Target, a bacterial phosphotyrosine protein phosphatase I domain-containing protein: MRNILFVCSRNQWRSPTAEQVWRRHPELSVRSAGTSPKARKTIGPADLRWADVILVMEDKHKHRLMADYGRLLQHKQVHVLDIPDDYQYMDPELVEILQTSVACLLELTNF

Starting minibinder: NMLLDYTERQLKQVVADVLNKYPVIEDTRALFQQAFEDTLEKARNVAEKFKNAGPEDQAQVAKYMRIQVKQLRKKLERMVAEQDARLAQ

The two are predicted to dock like this:
Amino acid sequence: MRNILFVCSRNQWRSPTAEQVWRRHPELSVRSAGTSPKARKTIGPADLRWADVILVMEDKHKHRLMADYGRLLQHKQVHVLDIPDDYQYMDPELVEILQTSVACLLELTNF
Amino acid sequence: NMLLDYTERQLKQVVADVLNKYPVIEDTRALFQQAFEDTLEKARNVAEKFKNAGPEDQAQVAKYMRIQVKQLRKKLERMVAEQDARLAQ
């Protein structure tokens, strides 16, 4: 069982879609959060301590987390998915990208 | 690896296409090179992870590679837009 944290800016479209796509996977426990203080759910230290792997949508999210929480991230895997802010919640193209990219990055089979 | 070789050629073509379409200053060209190398490294890592996988997993890897090519183009075009915004100041 791995704890996966999905991160974007506002936690409205991209990271909640990722959480929804993967919420029932038997090998994963998933959460989502945003880097913005105005996010639907703003990321905090408890989320970072909980996570085994952190998947951020863009480089700017990784840079923000490293600046604010660098010490908490020293032993964490942080991957950048390169998913731009072009999608609404559960957009079929976004779902396809998240299914494929996350499965390949986490080495999941038969998903 | 035939899929990885093909993907690398497609990533190079994306860089060339964007450079042909837009004026790109040297600082932004350096960002293009870094983005290309980062994307290719992600592709290499996935290809290595799945080198012995069966046909369904290989099909998923091929889909992953197509996604990386599309996402590189979007990323490079955003870098051009950011360059142009800075130059307009």

All structures and affinity outcomes here are predictions, with no measurements behind them.

## Variant 1: Q60->M

Q60, on the binder's third helix, only grazes target Q99, T100, A103, C104 and F111. Swapping it for methionine is expected to enhance affinity, and this variant becomes the template for further swaps. M60 settles against target A103 and C104, while binder D57 picks up target T109. A long, flexible side chain probably covers this largely nonpolar patch better than an amide does.

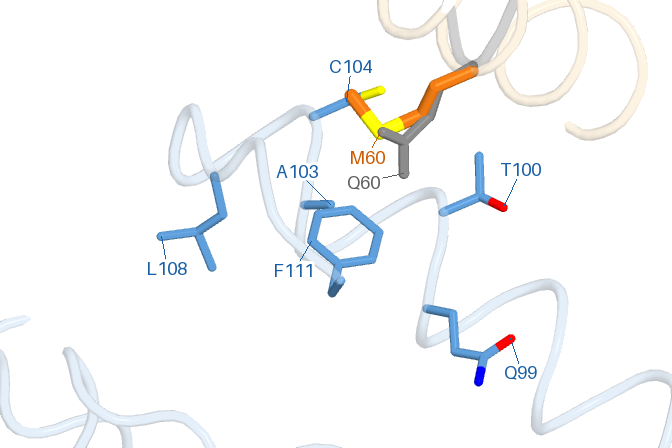
Q60->M near target A103, C104 and F111, with the old side chain gray, the new one orange and target residues blue. Dashes in these pictures mark polar contacts in a single prediction; some don't hold up in repeat predictions, and the text doesn't count them.

## Variant 2: Y64->F

One turn along the helix, binder Y64 rests on target S101 and C104. Removing its hydroxyl brings a predicted gain, and F64 joins the template. The ring keeps both contacts and adds target L105; binder K42 and Q71 also close up against target L105 and D82, respectively. The site seems to suit a compact, wholly nonpolar ring.

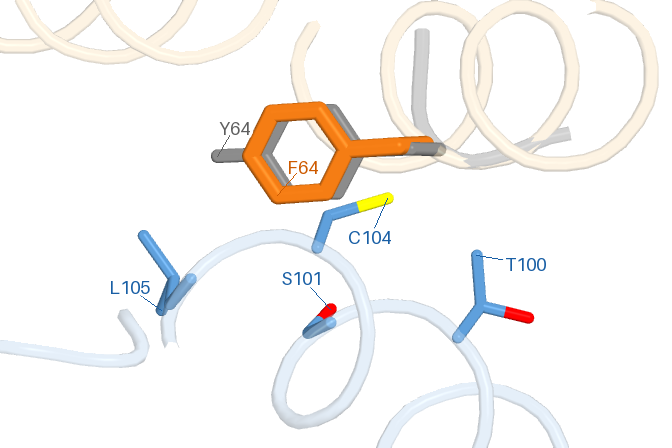
Y64->F beside target T100, S101, C104 and L105.

## Variant 3: F64->W

Binder F64 lies against target S101, C104 and L105. Tryptophan here is expected to reduce affinity sharply, so F64 stays. W64 contacts target T100, S101 and C104 and hydrogen-bonds to S101, but loses L105, and the packing just gained by binder K42 and Q71 disappears. The larger ring may push the surfaces out of fit, at a cost the hydrogen bond cannot repay.

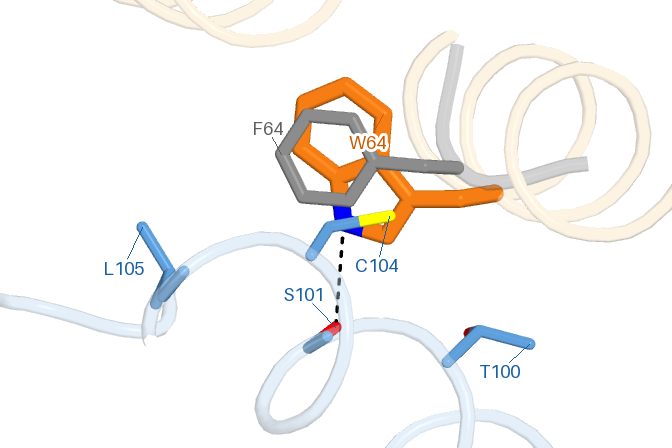
F64->W beside target T100, S101, C104 and L105.

## Variant 4: I67->T

Binder I67, also on helix 3, nestles against target I97 and T100. The swap gives a large predicted loss and is dropped. T67 reaches only I97, and binder K74 loses a salt bridge to target E93. Smaller and more polar, threonine likely leaves this stretch of target helix poorly covered.

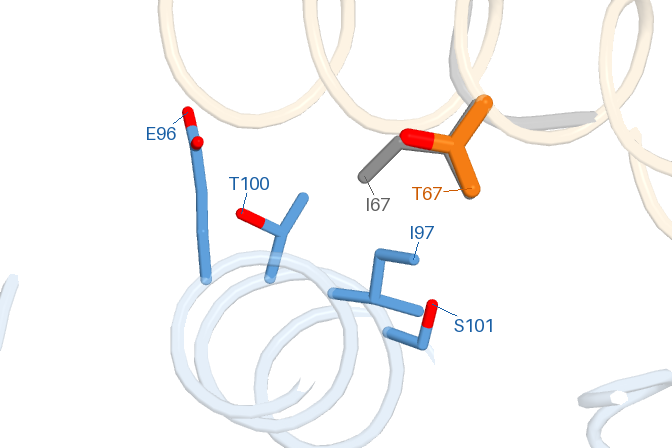
I67->T with target E96, I97, T100 and S101.

## Variant 5: F50->W/F64->R/I67->R

F50, on binder helix 2, touches target C104 and E107, while binder F64 and I67 together cover target I97, T100, S101, C104 and L105. Predicted affinity falls steeply with these swaps, and the template stands. No reliable binding arrangement emerges, so the new contacts are unknown. Two charges replacing nonpolar packing residues are a plausible cause, but no single swap can be blamed.

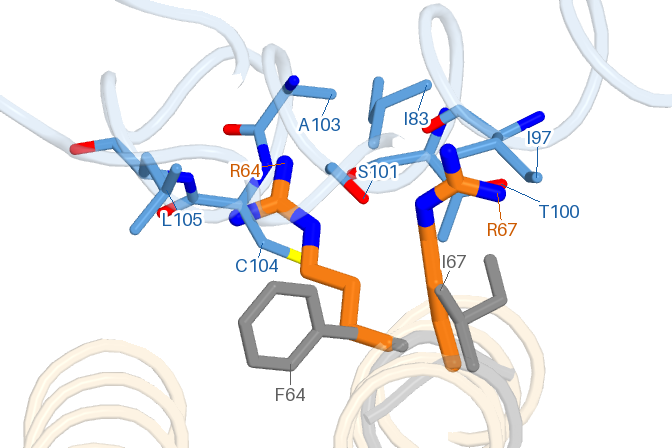
F64->R/I67->R laid onto the template's pose, near target I97, T100, S101, C104 and L105.

## Variant 6: Q68->D

Binder Q68, on helix 3, makes only glancing contact with target S101. Aspartate is expected to reduce affinity greatly and is not kept. D68 has no stable partner, binder Q71 comes away from target D82, and binder K74 loses its bridge to target E93. The old contact hardly explains so large an effect; an added negative charge may be unwelcome near this acidic target face.

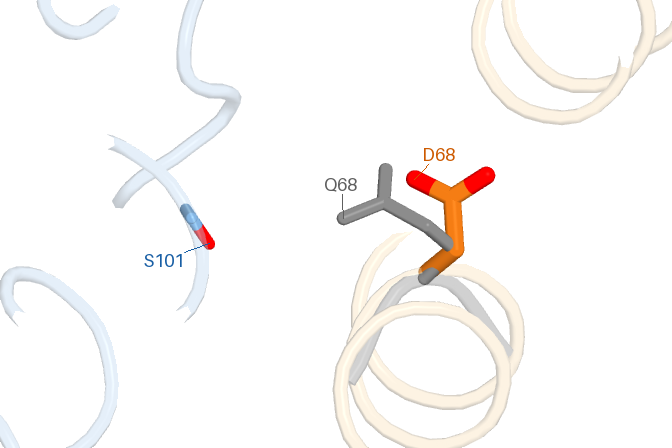
Q68->D next to target S101.

## Variant 7: M60->R

Binder M60 sits on target A103 and C104. Arginine leaves predicted affinity about level, and the template keeps methionine. R60 holds C104 but not A103, suggesting that its long hydrocarbon stem can do much of methionine's job.

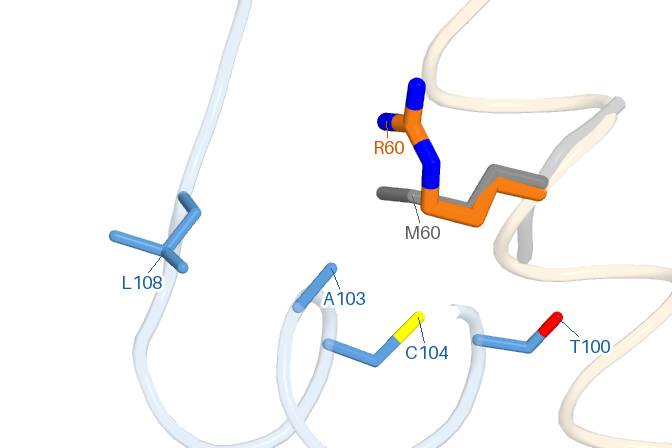
M60->R with target T100, A103, C104 and L108.

## Variant 8: K75->H

Further along helix 3, binder K75 forms salt bridges with target D59 and D82. The result of this swap is a predicted loss, so lysine remains. H75 scarcely reaches either aspartate, and binder Q71 no longer leans on D82. Histidine is shorter and mostly uncharged, which probably makes it a poor partner for the acidic pair.

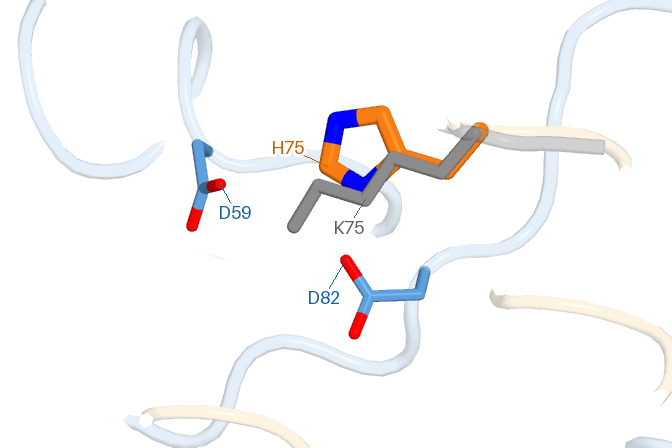
K75->H with target D59 and D82.

## Variant 9: R78->K

Binder R78, late in helix 3, lies against target P84 and pairs with target D86. Lysine makes little difference to expected affinity and is not adopted. K78 gives up both contacts and bridges to target E58, so one charge pair may be compensating for another.

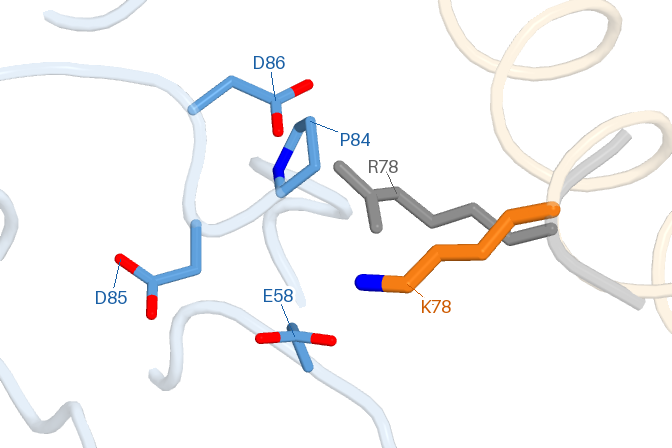
R78->K among target E58, P84, D85 and D86.

## Variant 10: K42->V

From helix 2, binder K42 hydrogen-bonds to the backbone of target V80, bridges to D82 and touches L105. With valine, predicted affinity is essentially unchanged, and K42 stays. V42 merely brushes L105, while binder K75 gains packing against target D82. The lysine's polar contacts may be worth little more than the interactions with water they replace.

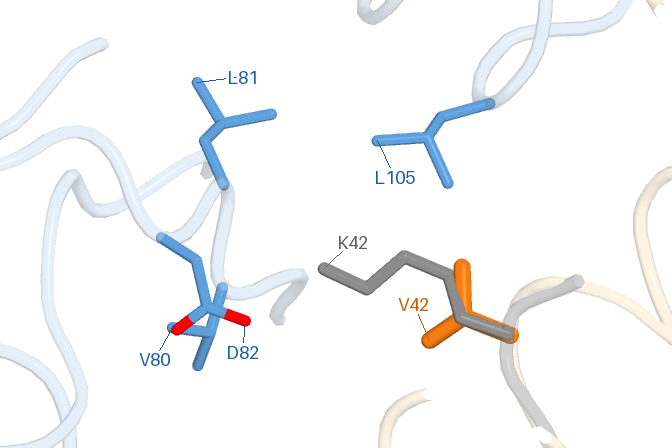
K42->V near target V80, L81, D82 and L105.

## Variant 11: R78->P

Proline now replaces binder R78, the partner of target P84 and D86. The prediction shows neither gain nor loss, leaving the template as it is. P78 makes no lasting target contact, and binder K75 again packs against target D82. Since even a residue that tends to disrupt helices is tolerated, position 78 probably contributes little, and lysine's replacement bridge was likely dispensable too.

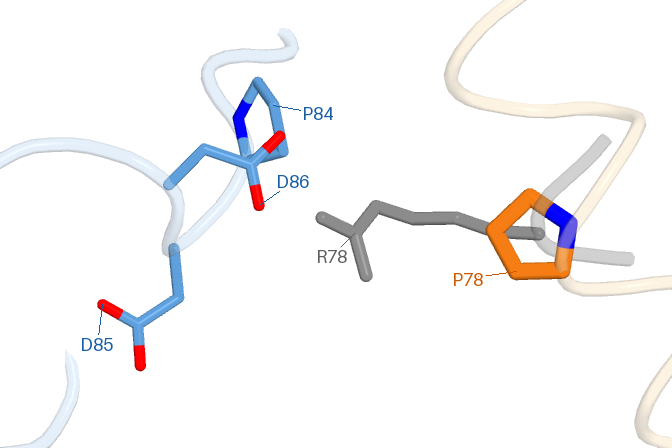
R78->P near target P84, D85 and D86.

## Variant 12: K49->A/D57->E/Q71->L

Binder K49, on helix 2, hydrogen-bonds to the backbone of target L105 and lies along E107. On helix 3, binder D57 now only skims target T109, and binder Q71 rests on target D82. Together the swaps are expected to enhance affinity, and all three enter the template.

A49 keeps the E107 contact without the hydrogen bond, E57 still skims T109, and L71 packs against target I97. Binder K74 trades its links to target Y87 and E93 for a salt bridge with D86. Leucine may extend the nonpolar contact along the target helix, but the contributions of the three swaps cannot be separated.

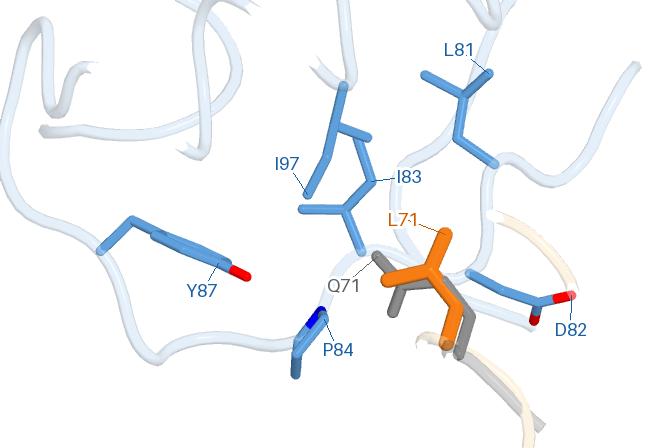
Q71->L with target D82, P84, Y87 and I97.

## Variant 13: K74->L

In the new template, K74 on binder helix 3 pairs with target D86. Expected affinity holds steady with leucine, which is not carried forward. L74 loses the bridge and only just reaches target P84, suggesting that this charge pair adds little.

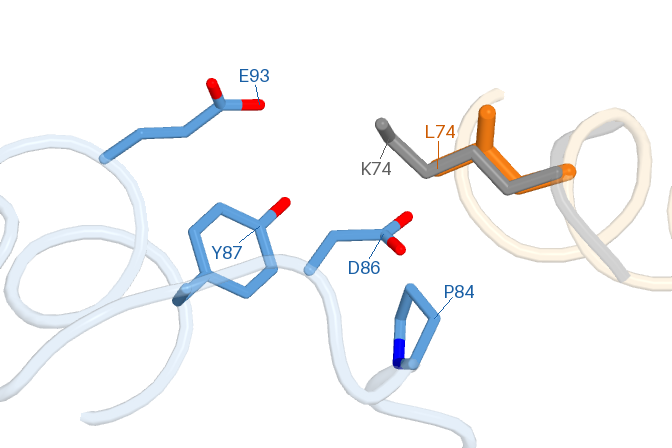
K74->L among target P84, D86, Y87 and E93.

## Variant 14: M60->R

Binder M60 now contacts target F111 as well as A103 and C104. The swap is again predicted to be neutral, and methionine stays. R60 lies against C104 and F111 and hydrogen-bonds to the F111 backbone, which may offset losing A103. Reach and a nonpolar stem seem to matter more here than charge.

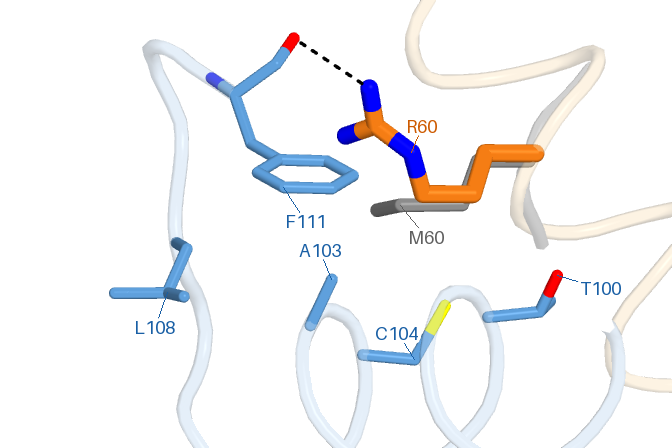
M60->R beside target A103, C104, L108 and F111.

## Variant 15: F50->Y

Binder F50 leans on target C104 and E107. Adding a hydroxyl has no appreciable effect on predicted affinity, so the template retains F50. Y50 preserves both contacts, adds target L108 and hydrogen-bonds to the backbones of target A103 and L108. Those bonds may only repay the cost of taking the hydroxyl out of water.

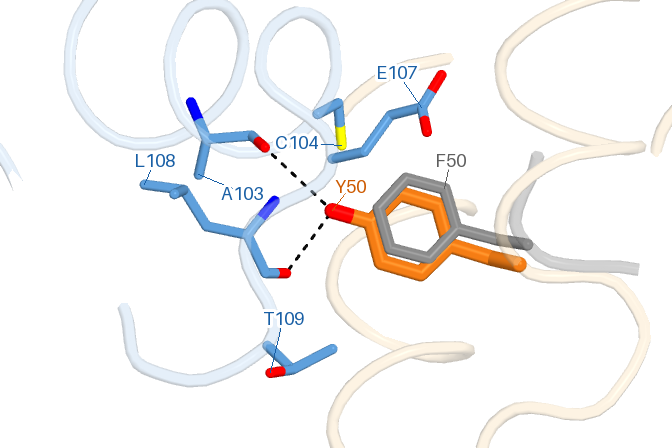
F50->Y with target A103, C104, E107 and L108.

## Variant 16: F50->Q/K70->T/K75->Y

Binder F50 covers target C104 and E107; on helix 3, binder K70 bridges to target E93, and binder K75 to target D59 and D82. A large predicted loss follows, and none of the swaps is kept. Q50 barely reaches the ring's former partners, and neither T70 nor Y75 holds a steady contact. Binder M60 shifts from target A103 to T100, and binder K74 loses target D86. Removing ring packing and salt bridges together is the likely cause, though each swap's share is unknown.

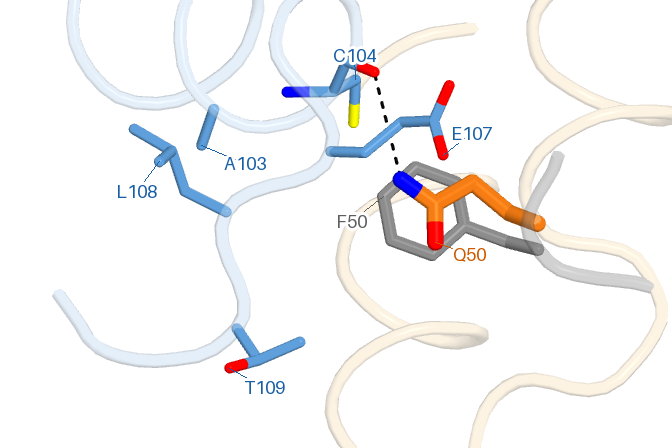
F50->Q with target A103, C104, E107 and L108.

## What this target wants

The best design overall is variant 12, which carries K49->A/D57->E/Q60->M/Y64->F/Q71->L and shows a large predicted gain over the start.

Its sequence: NMLLDYTERQLKQVVADVLNKYPVIEDTRALFQQAFEDTLEKARNVAEAFKNAGPEEQAMVAKFMRIQVKLLRKKLERMVAEQDARLAQ

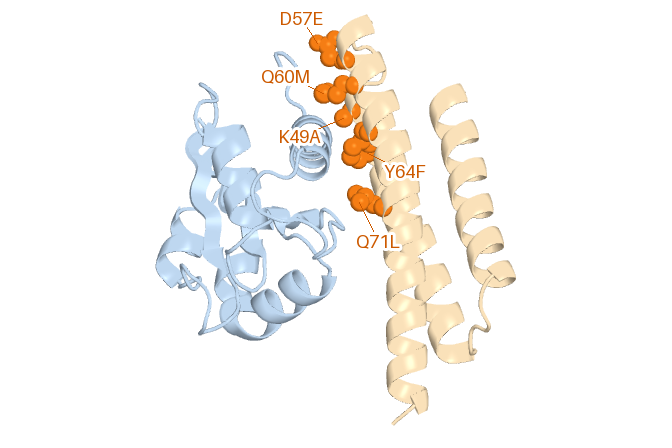
The whole final complex, with the target pale blue, the binder pale orange and side chains that differ from the start as orange spheres.

The predictions favor a nonpolar binder face along the target helix from I97 to L105. That means phenylalanine at binder position 64, isoleucine at 67, and a long side chain, methionine or arginine, at 60. Phenylalanine and tyrosine serve about equally at 50. Binder L71 is favored in company with A49 and E57, but is untested alone.

They also favor lysine at binder position 75, facing target D59 and D82. The salt bridges from binder positions 42, 74 and 78 can each be given up singly at little predicted cost.

On the binder, the predictions argue against a bulkier or hydroxyl-bearing ring at 64, a small polar residue at 67, aspartate at 68 and histidine at 75. Combinations that put charges into the nonpolar face, or remove ring packing and salt bridges at once, fare very poorly. Extra hydrogen bonds alone bring no predicted gain in these variants.